# Editing an antibody Fv against a UPAR/Ly6 domain-containing protein

Our target is a UPAR/Ly6 domain-containing protein from Eutheria.

Here is its sequence, which may cover just one domain: MSLLFLLGIASLVWTSNGEFQKRLTEPTVFCYECTRYHLGLCYDGMRTCNLGNQQSCATENIYVLTVKGRSAYYYSKLSCMTNCEDGNILTFELRRELICCKHNNYCNIPIGS

And here is our starting Fv, numbered sequentially along each chain: VH: QVQLQESGPGLVKPSETLSLTCTVSGFSVSSGDLHWVRQAPGKGLEWLGVIVNGDYSNYNTPFTSRLTISVDTSKNQFSLKLSSVTAADTAVYYCARDRLPYFDHWGQGTLVTVSS VL: EIVLTQSPDFQSVTPKEKVTITCRASQSENRIIHWYQQKPDQSPKLLIKHEITLVSGIPSRFSGSGSGTDFTLTINSLEAEDAATYYCQQGTLTSSTFGQGTKLEIK

Modelled complex:
């Protein structure tokens, strides 16, 4: 546990202008970072990233599209993403499902890992 | 222009190690998903294994004890080693590039004969 | 592991006729089939990706269809140059498998 994390909690108790101090001392959220994740394994080596302003932990599930809009899961990307919004983006061959979270460390784990 | 080309000896003695190299151009071996596929004379295509992103290898179940796939990023090549070969390993060997997961580019193939 | 079973293994066909080749997957969920043509002494060539999508440069007489576990490659009005062996294939990020092949000959 870093000293900055402990000082951040203590600062909230002591200041009459706590909103400013609270923002300066809030704990950093860590996310997984992986460009090719499949069934519990990151093929480029699992890394971490720290959330910056307006970022969330992102899981991006890549599905290949087939006849009648059926989709088959292919792999996932894990990242710290600016302006992350839950949703689906469809192209001719792919469905990209984006899932965002920001309040728990390492919350961007794909289902079935 | 994406190109793949196999190279290596055409004759290997039984019980020895078959060793092949695929030279890749038009993309980096460390950024692609690269496969070995073989075809015995008069037979169908048989998938051997893959190296993903230059790091992770996975092999077809019958070959897990004999097969190694590796990369040389400085030469932009990836390689196959198949140990303890027999006549059943006589085949044309192909390297191929995976996309979404179909093979969009193939090497020309190289025949390897296992014979005394 | 998935097994792909093609039918027929072999077919002798007259030019201009319609040819149908089938591929059956042993498992139905999340399986996407691709089709390849291989002429004698040549590398395989991708014809159809993602079950139905014709690859650029492939003649429009080729088409793909299917659902569930049953997939079909169709050649409408066979040409002499279509004499080849045809393979279906399924893959994931870390694995692949081929059907046993269907050989077409011209009568």
């Amino acid at each position: 546990m870093s000293l900055l994390f402990l000082l951040g909690i203590a600062s909230l108790v002591w200041t009459s202008n706590g909103e400013f101090q609270k923002r300066l001392t809030e704990p950093t959220v860590f996310c997984y970072e992986c460009t090719r994740y499949h069934l519990g394994l990151c093929y480029d080596g699992m890394r971490t990233c720290n959330l910056g302003n307006q970022q969330s932990c992102a899981t991006e599930n890549i599905y290949v599209l087939t006849v009648k809009g059926r989709s088959a899961y292919y792999y996932s990307k894990l990242s710290c993403m600016t302006n992350c919004e839950d949703g689906n983006i469809l192209t001719f061959e792919l469905r990209r499902e984006l899932i965002c979270c920001k309040h728990n460390n390492y919350c961007n784990i794909p289902i079935g890992s | 222009q994406v190109q793949l080309q196999e190279s290596g000896p055409g004759l290997v003695k039984p019980s020895e190690t078959l060793s092949l190299t695929c030279t890749v151009s038009g993309f980096s071996v460390s950024s692609g998903d690269l496969h070995w596929v073989r075809q015995a004379p008069g037979k169908g295509l048989e998938w051997l294994g893959v190296i993903v992103n230059g790091d992770y290898s996975n092999y077809n179940t019958p070959f897990t004890s004999r097969l190694t796939i590796s990369v040389d990023t400085s030469k932009n090549q990836f390689s196959l080693k198949l140990s303890s070969v027999t006549a059943a390993d006589t085949a044309v060997y192909y390297c191929a590039r995976d996309r979404l997961p179909y093979f969009d580019h193939w090497g020309q193939g190289t025949l390897v004969t296992v014979s005394s | 592991e998935i097994v792909l079973t093609q039918s027929p293994d072999f077919q002798s066909v007259t030019p201009k006729e319609k040819v149908t080749i089938t591929c059956r997957a042993s498992q139905s969920e999340n399986r996407i089939i691709h089709w390849y043509q291989q002429k004698p002494d040549q590398s395989p060539k991708l014809l159809i990706k993602h079950e139905i999508t014709l690859v650029s440069g492939i003649p429009s007489r080729f088409s793909g269809s299917g659902s569930g576990t049953d997939f079909t490659l169709t050649i409408n009005s066979l040409e002499a140059e279509d004499a080849a062996t045809y393979y279906c294939q399924q893959g994931t990020l870390t694995s692949s498998t081929f059907g046993q092949g269907t050989k077409l000959e011209i009568k």

Every structure and outcome we discuss is a prediction, and none rests on a binding measurement.

## 1. Light-chain E51L

We begin in CDR-L2 with light-chain E51L, and predicted binding is weaker. Neither the starting design nor this candidate can be placed reliably on the target, so we have no contacts to explain the cost of trading an acid for leucine. We keep the starting design.

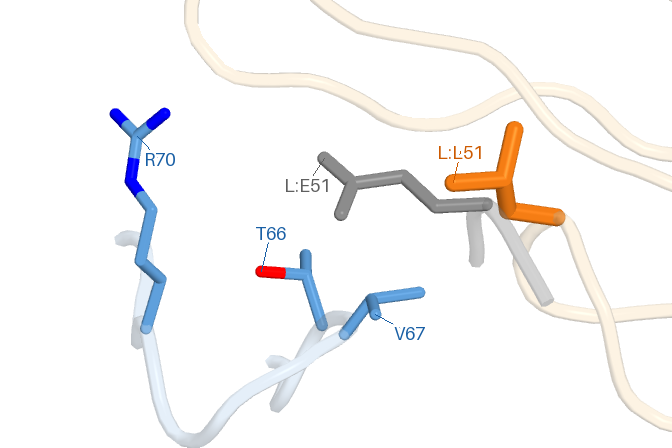
Light-chain E51L, with the old side chain in gray, the new one in orange and target T66, V67 and R70 in blue. Here and below, any dashes link polar atoms that lie close in one sampled model; the discussion ignores those that don't recur across predictions.

## 2. Heavy-chain N53G

Next comes heavy-chain N53G, in CDR-H2, which is predicted to be tolerated, with little change either way. Glycine removes the amide side chain, but the docking is uncertain before and after, so we learn little about its role. We stay with asparagine.

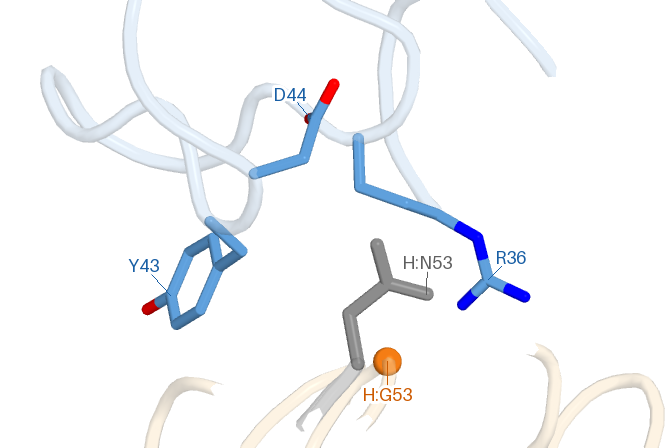
Heavy-chain N53G, shown with target R36, Y43 and D44.

## 3. Heavy-chain D55G

Further along that loop we try heavy-chain D55G, and the modelled interaction gets much stronger. The Fv now takes up a well-defined position, in which the glycine just grazes target Y43. So faint a contact hardly explains the gain. More likely, the aspartate's charge or bulk gets in the way, or glycine lets the loop bend into a better shape. This becomes the best design so far.

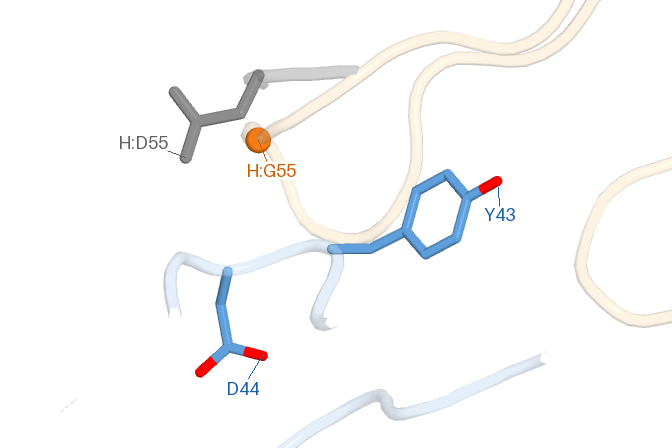
Heavy-chain D55G, shown with target Y43 and D44.

## 4. Light-chain T94P

With D55G in place, we turn to CDR-L3, where light-chain T94P underperforms in silico. Threonine hydrogen-bonds to target H38 and rests against both H38 and Y43. Proline, which has no hydroxyl and restricts the backbone, keeps only the Y43 contact.

The effects spread. Heavy-chain Y56 picks up target D44 but loses its backbone hydrogen bond with Y43, while light-chain I32 and H50 lose their packing with target T66 and E93, respectively. The whole Fv probably sits less well, and we keep threonine.

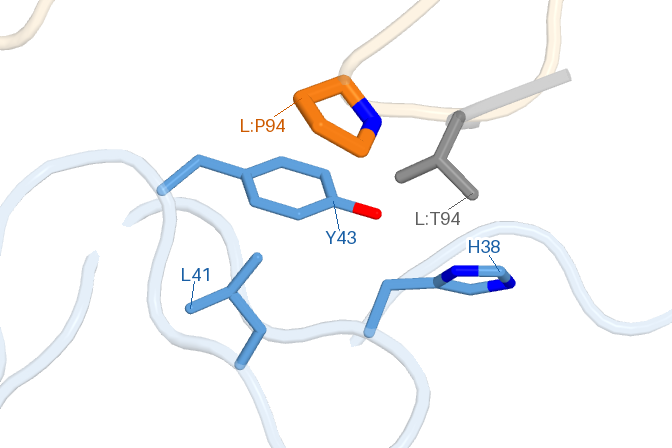
Light-chain T94P, with target H38, L41 and Y43.

## 5. Heavy-chain D33I

Now to CDR-H1, where heavy-chain D33I is predicted to impair binding severely. The aspartate forms a salt bridge with target R36. Isoleucine offers that positive charge no partner, and the candidate no longer docks convincingly. This suggests that the bridge anchors the complex, and the aspartate stays.

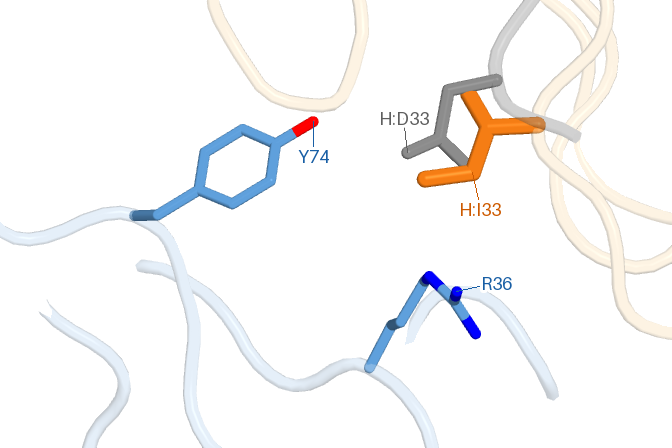
Heavy-chain D33I, with target R36 and Y74.

## 6. Heavy-chain V52H

With heavy-chain V52H, in CDR-H2, the modelled interaction gets weaker. Valine nestles against target R36 and Y43, whereas histidine touches only Y43. New contacts do appear: heavy-chain Y56 with target D44, heavy-chain L100 with target R36, and light-chain N30 with target A72. But the backbone hydrogen bond between heavy-chain Y56 and target Y43 goes, perhaps because the larger ring displaces the loop. We retain valine.

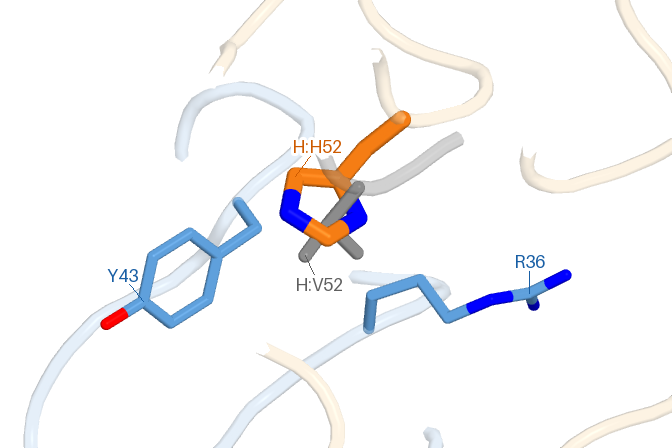
Heavy-chain V52H, alongside target R36 and Y43.

## 7. Heavy-chain G32S

Our next candidate, heavy-chain G32S, leaves predicted binding about where it is. Neither glycine nor serine makes lasting contact with the target from this CDR-H1 position, so the added hydroxyl seems to have nothing to engage. We do not carry it forward.

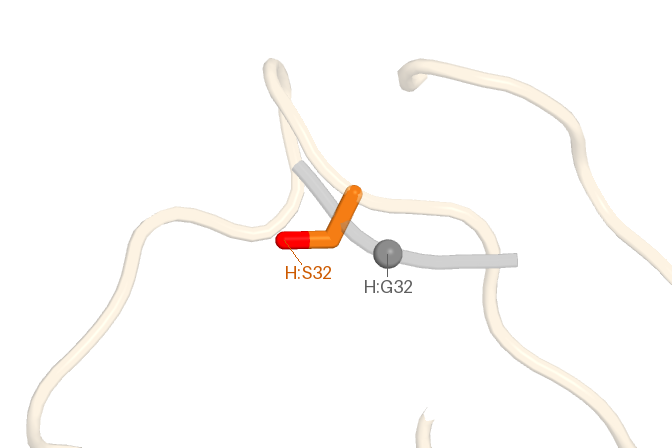
Heavy-chain G32S, with no target residue near enough to draw.

## 8. Heavy-chain D33Y

One residue along, heavy-chain D33Y is predicted to be highly damaging. We give up the salt bridge to target R36, and the placement of the Fv becomes uncertain. Tyrosine can in principle stack against arginine, yet it fails here as isoleucine does. The position apparently needs a compact negative charge, so we keep aspartate.

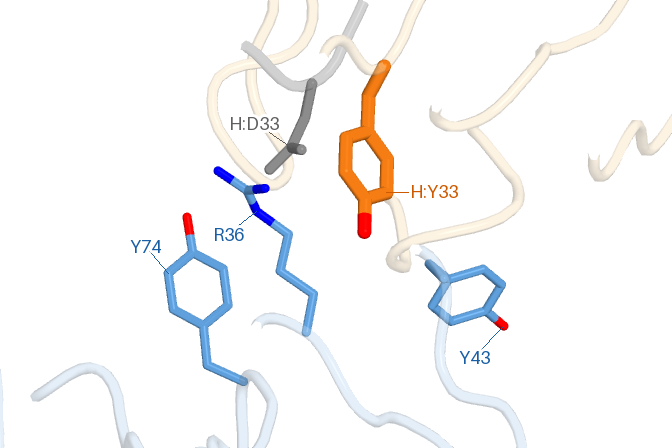
Heavy-chain D33Y, with target R36, Y43 and Y74.

## 9. Heavy-chain G55T

Back in CDR-H2, heavy-chain G55T underperforms the best design so far in silico. Where glycine only brushes target Y43, threonine hydrogen-bonds to its backbone. However, neighbouring heavy-chain Y56 loses its own backbone bond to that same residue, so a new hydrogen bond need not be a net gain. Since glycine beats both aspartate and threonine, the loop may need room or flexibility here. Glycine stays.

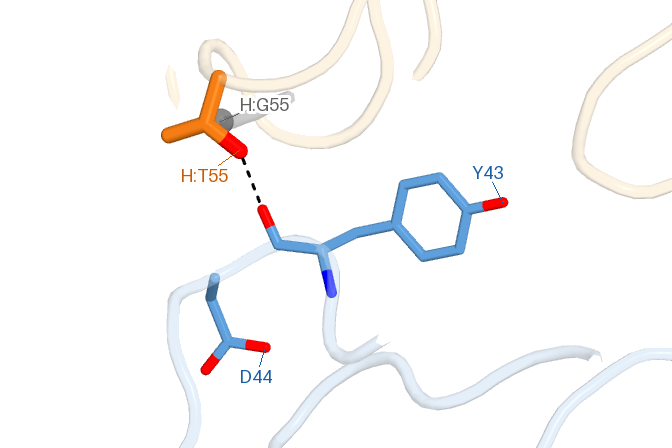
Heavy-chain G55T, alongside target Y43 and D44.

## 10. Light-chain E51Q

When we make light-chain E51Q, predicted binding is far weaker. In the best design so far, this glutamate forms a salt bridge with target R70. Glutamine has nearly the same shape without the charge, and with it no reliable complex emerges. That points to the charge as the important feature, which would also fit the earlier leucine result. We keep glutamate.

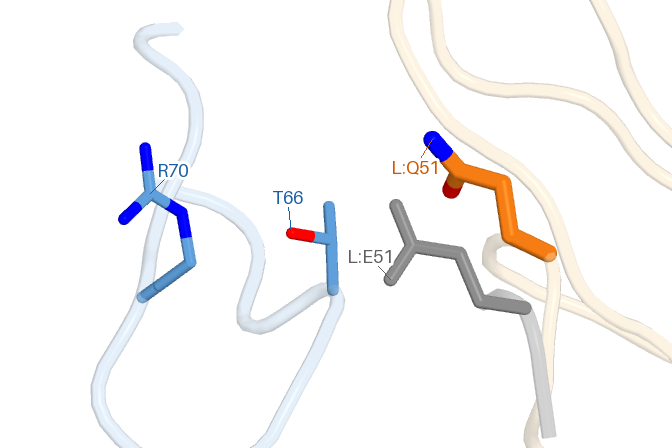
Light-chain E51Q, with target T66 and R70.

## 11. Heavy-chain Y56K

Heavy-chain Y56K, in CDR-H2, is predicted to improve binding. Tyrosine lies against target Y43, and their backbones share a hydrogen bond. Lysine preserves both interactions, reaches target L41 and hydrogen-bonds to the backbone of target C42. Elsewhere, heavy-chain R99 gains a backbone hydrogen bond to target Y74.

Lysine plausibly suits this target loop because its flexible carbon chain can lie along hydrophobic groups while its amine finds a carbonyl. The best design so far now carries heavy-chain D55G/Y56K.

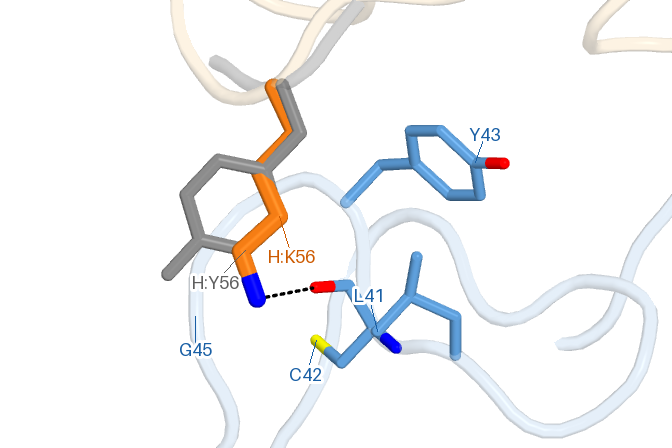
Heavy-chain Y56K, with target L41, C42, Y43 and G45.

## 12. Heavy-chain V52E

On that background we try heavy-chain V52E, and the modelled interaction gets much weaker. Valine sits against target R36 and Y43; with glutamate, we have no trustworthy arrangement to inspect. You might expect an acid to suit the arginine, but it may be costly to bury, particularly when heavy-chain D33 already pairs with that charge. Taken with histidine, this suggests a site for something small and nonpolar. Valine remains.

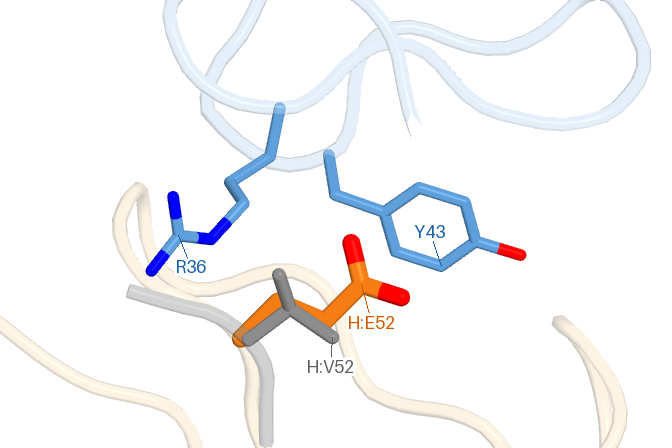
Heavy-chain V52E, laid onto the earlier design's pose, with target R36 and Y43.

## 13. Light-chain T94P

We return to light-chain T94P, now with heavy-chain Y56K present, and it is predicted to be very damaging. Proline again keeps target Y43 while losing the hydrogen bond and packing with H38. Heavy-chain N53 and L100 also part from target R36 and E93, respectively, and heavy-chain R99 loses its backbone bond to target Y74. On both backgrounds, then, threonine seems to help seat the wider interface, and we keep it.

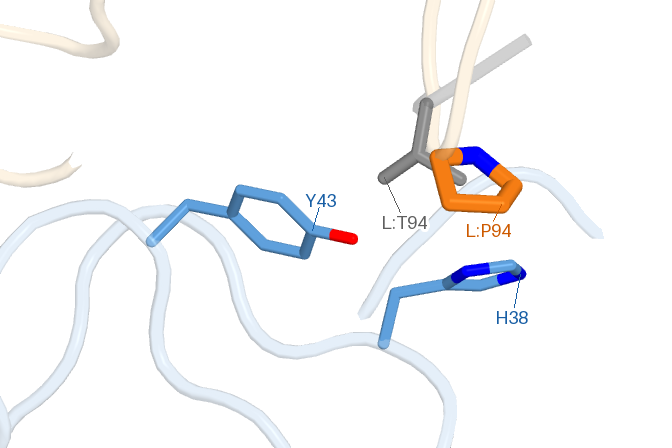
Light-chain T94P, alongside target H38 and Y43.

## 14. Heavy-chain P101L

In CDR-H3, heavy-chain P101L outperforms the best design so far in silico. Proline touches target Y74, and leucine extends that contact to V64. Its neighbour, heavy-chain L100, now meets target V64 too and makes a backbone hydrogen bond to Y74, while heavy-chain R99 loses its own.

Leucine probably covers this hydrophobic patch on the target's strands more fully, and removing proline may also let the loop settle. We carry heavy-chain D55G/Y56K/P101L forward.

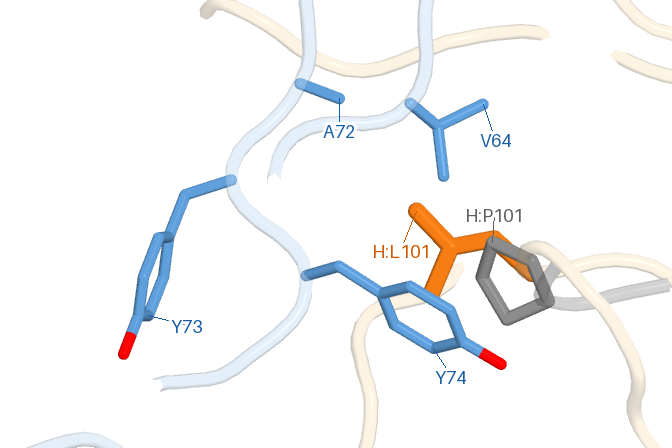
Heavy-chain P101L, with target V64, A72, Y73 and Y74.

## 15. Light-chain E51D

With light-chain E51D, predicted binding is essentially unchanged. The shorter aspartate gives up glutamate's packing against target T66 and R70 but holds on to the R70 salt bridge. Set beside leucine and glutamine, this suggests that charge matters more here than length. With no clear gain, we stay with glutamate.

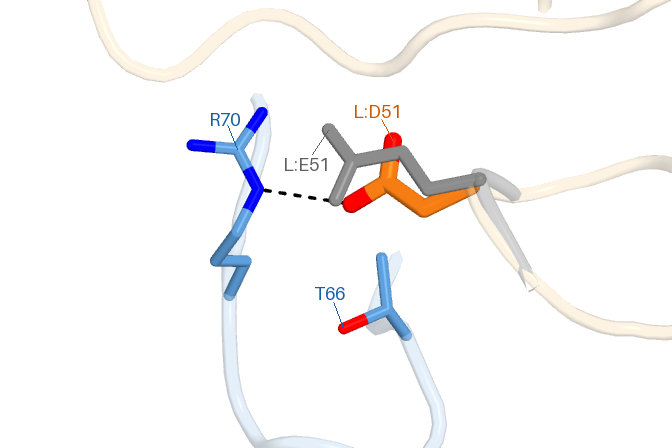
Light-chain E51D, shown with target T66 and R70.

## 16. Light-chain L93R

Light-chain L93R, in CDR-L3, is predicted to impair binding sharply. Leucine fits among target R36, H38, Y74 and Y75. Arginine still touches the tyrosines, but it brings a positive charge close to target R36, and the salt bridge from heavy-chain D33 is lost. Repulsion is the likely cause, with an edit on one chain upsetting an anchor on the other. We keep leucine.

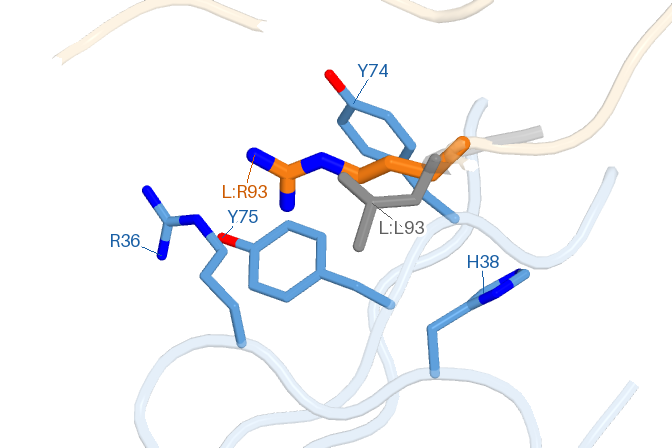
Light-chain L93R, with target R36, H38, Y74 and Y75.

## 17. Light-chain E29G

In CDR-L1, light-chain E29G performs about as well in silico as the best design so far. The glutamate has no consistent partner on the target, and glycine only skims target R70. This acid appears to contribute little to the interface, and we do not adopt the edit.

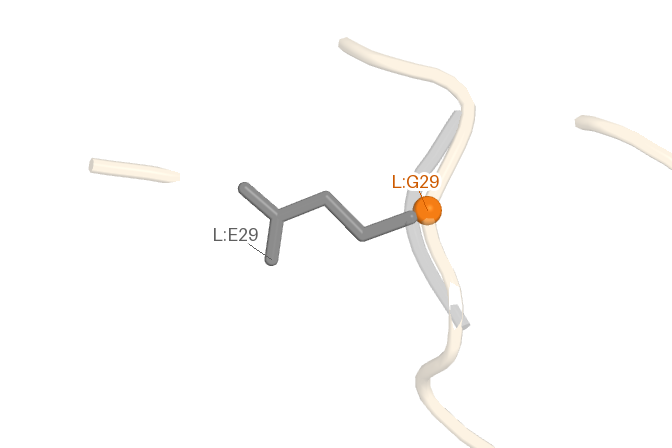
Light-chain E29G, with no target residue close enough to show.

## What this target wants from a binder

Our best design overall carries heavy-chain D55G/Y56K/P101L, and its predicted binding is far stronger than that of the starting Fv.

Here is its sequence: VH: QVQLQESGPGLVKPSETLSLTCTVSGFSVSSGDLHWVRQAPGKGLEWLGVIVNGGKSNYNTPFTSRLTISVDTSKNQFSLKLSSVTAADTAVYYCARDRLLYFDHWGQGTLVTVSS VL: EIVLTQSPDFQSVTPKEKVTITCRASQSENRIIHWYQQKPDQSPKLLIKHEITLVSGIPSRFSGSGSGTDFTLTINSLEAEDAATYYCQQGTLTSSTFGQGTKLEIK

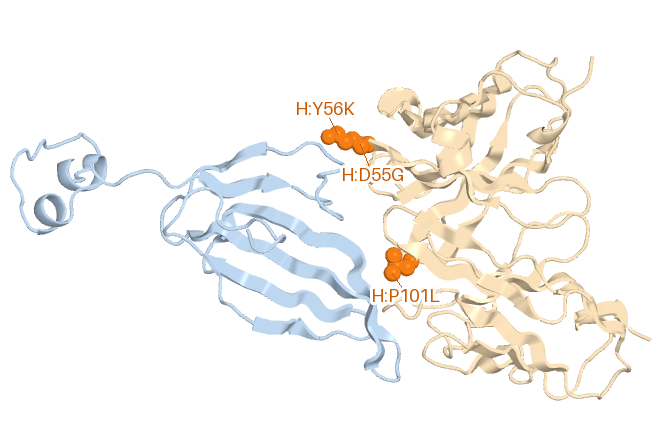
The final complex, with the target in pale blue, the binder in pale orange and the side chains that differ from the start as orange spheres.

The predictions favor acidic partners for the target's arginines: aspartate at heavy-chain 33 for R36, and either glutamate or aspartate at light-chain 51 for R70. Light-chain K49 and H50 also engage target E93 in the model, although no candidate tests them.

Around those charges, they favor nonpolar side chains that fit. That means a compact valine at heavy-chain 52 against target R36 and Y43, leucine at light-chain 93 among target R36, H38, Y74 and Y75, and leucine at heavy-chain 101, joining heavy-chain L100 over target V64 and Y74.

Along the target loop from H38 to Y43, they favor a hydrogen-bonding threonine at light-chain 94, glycine at heavy-chain 55, and a long, flexible lysine at heavy-chain 56 whose backbone pairs with target Y43.

And they warn us against neutralizing either anchoring acid, bringing positive charge up to target R36, putting bulk or charge at heavy-chain 52 or 55, and placing proline at light-chain 94.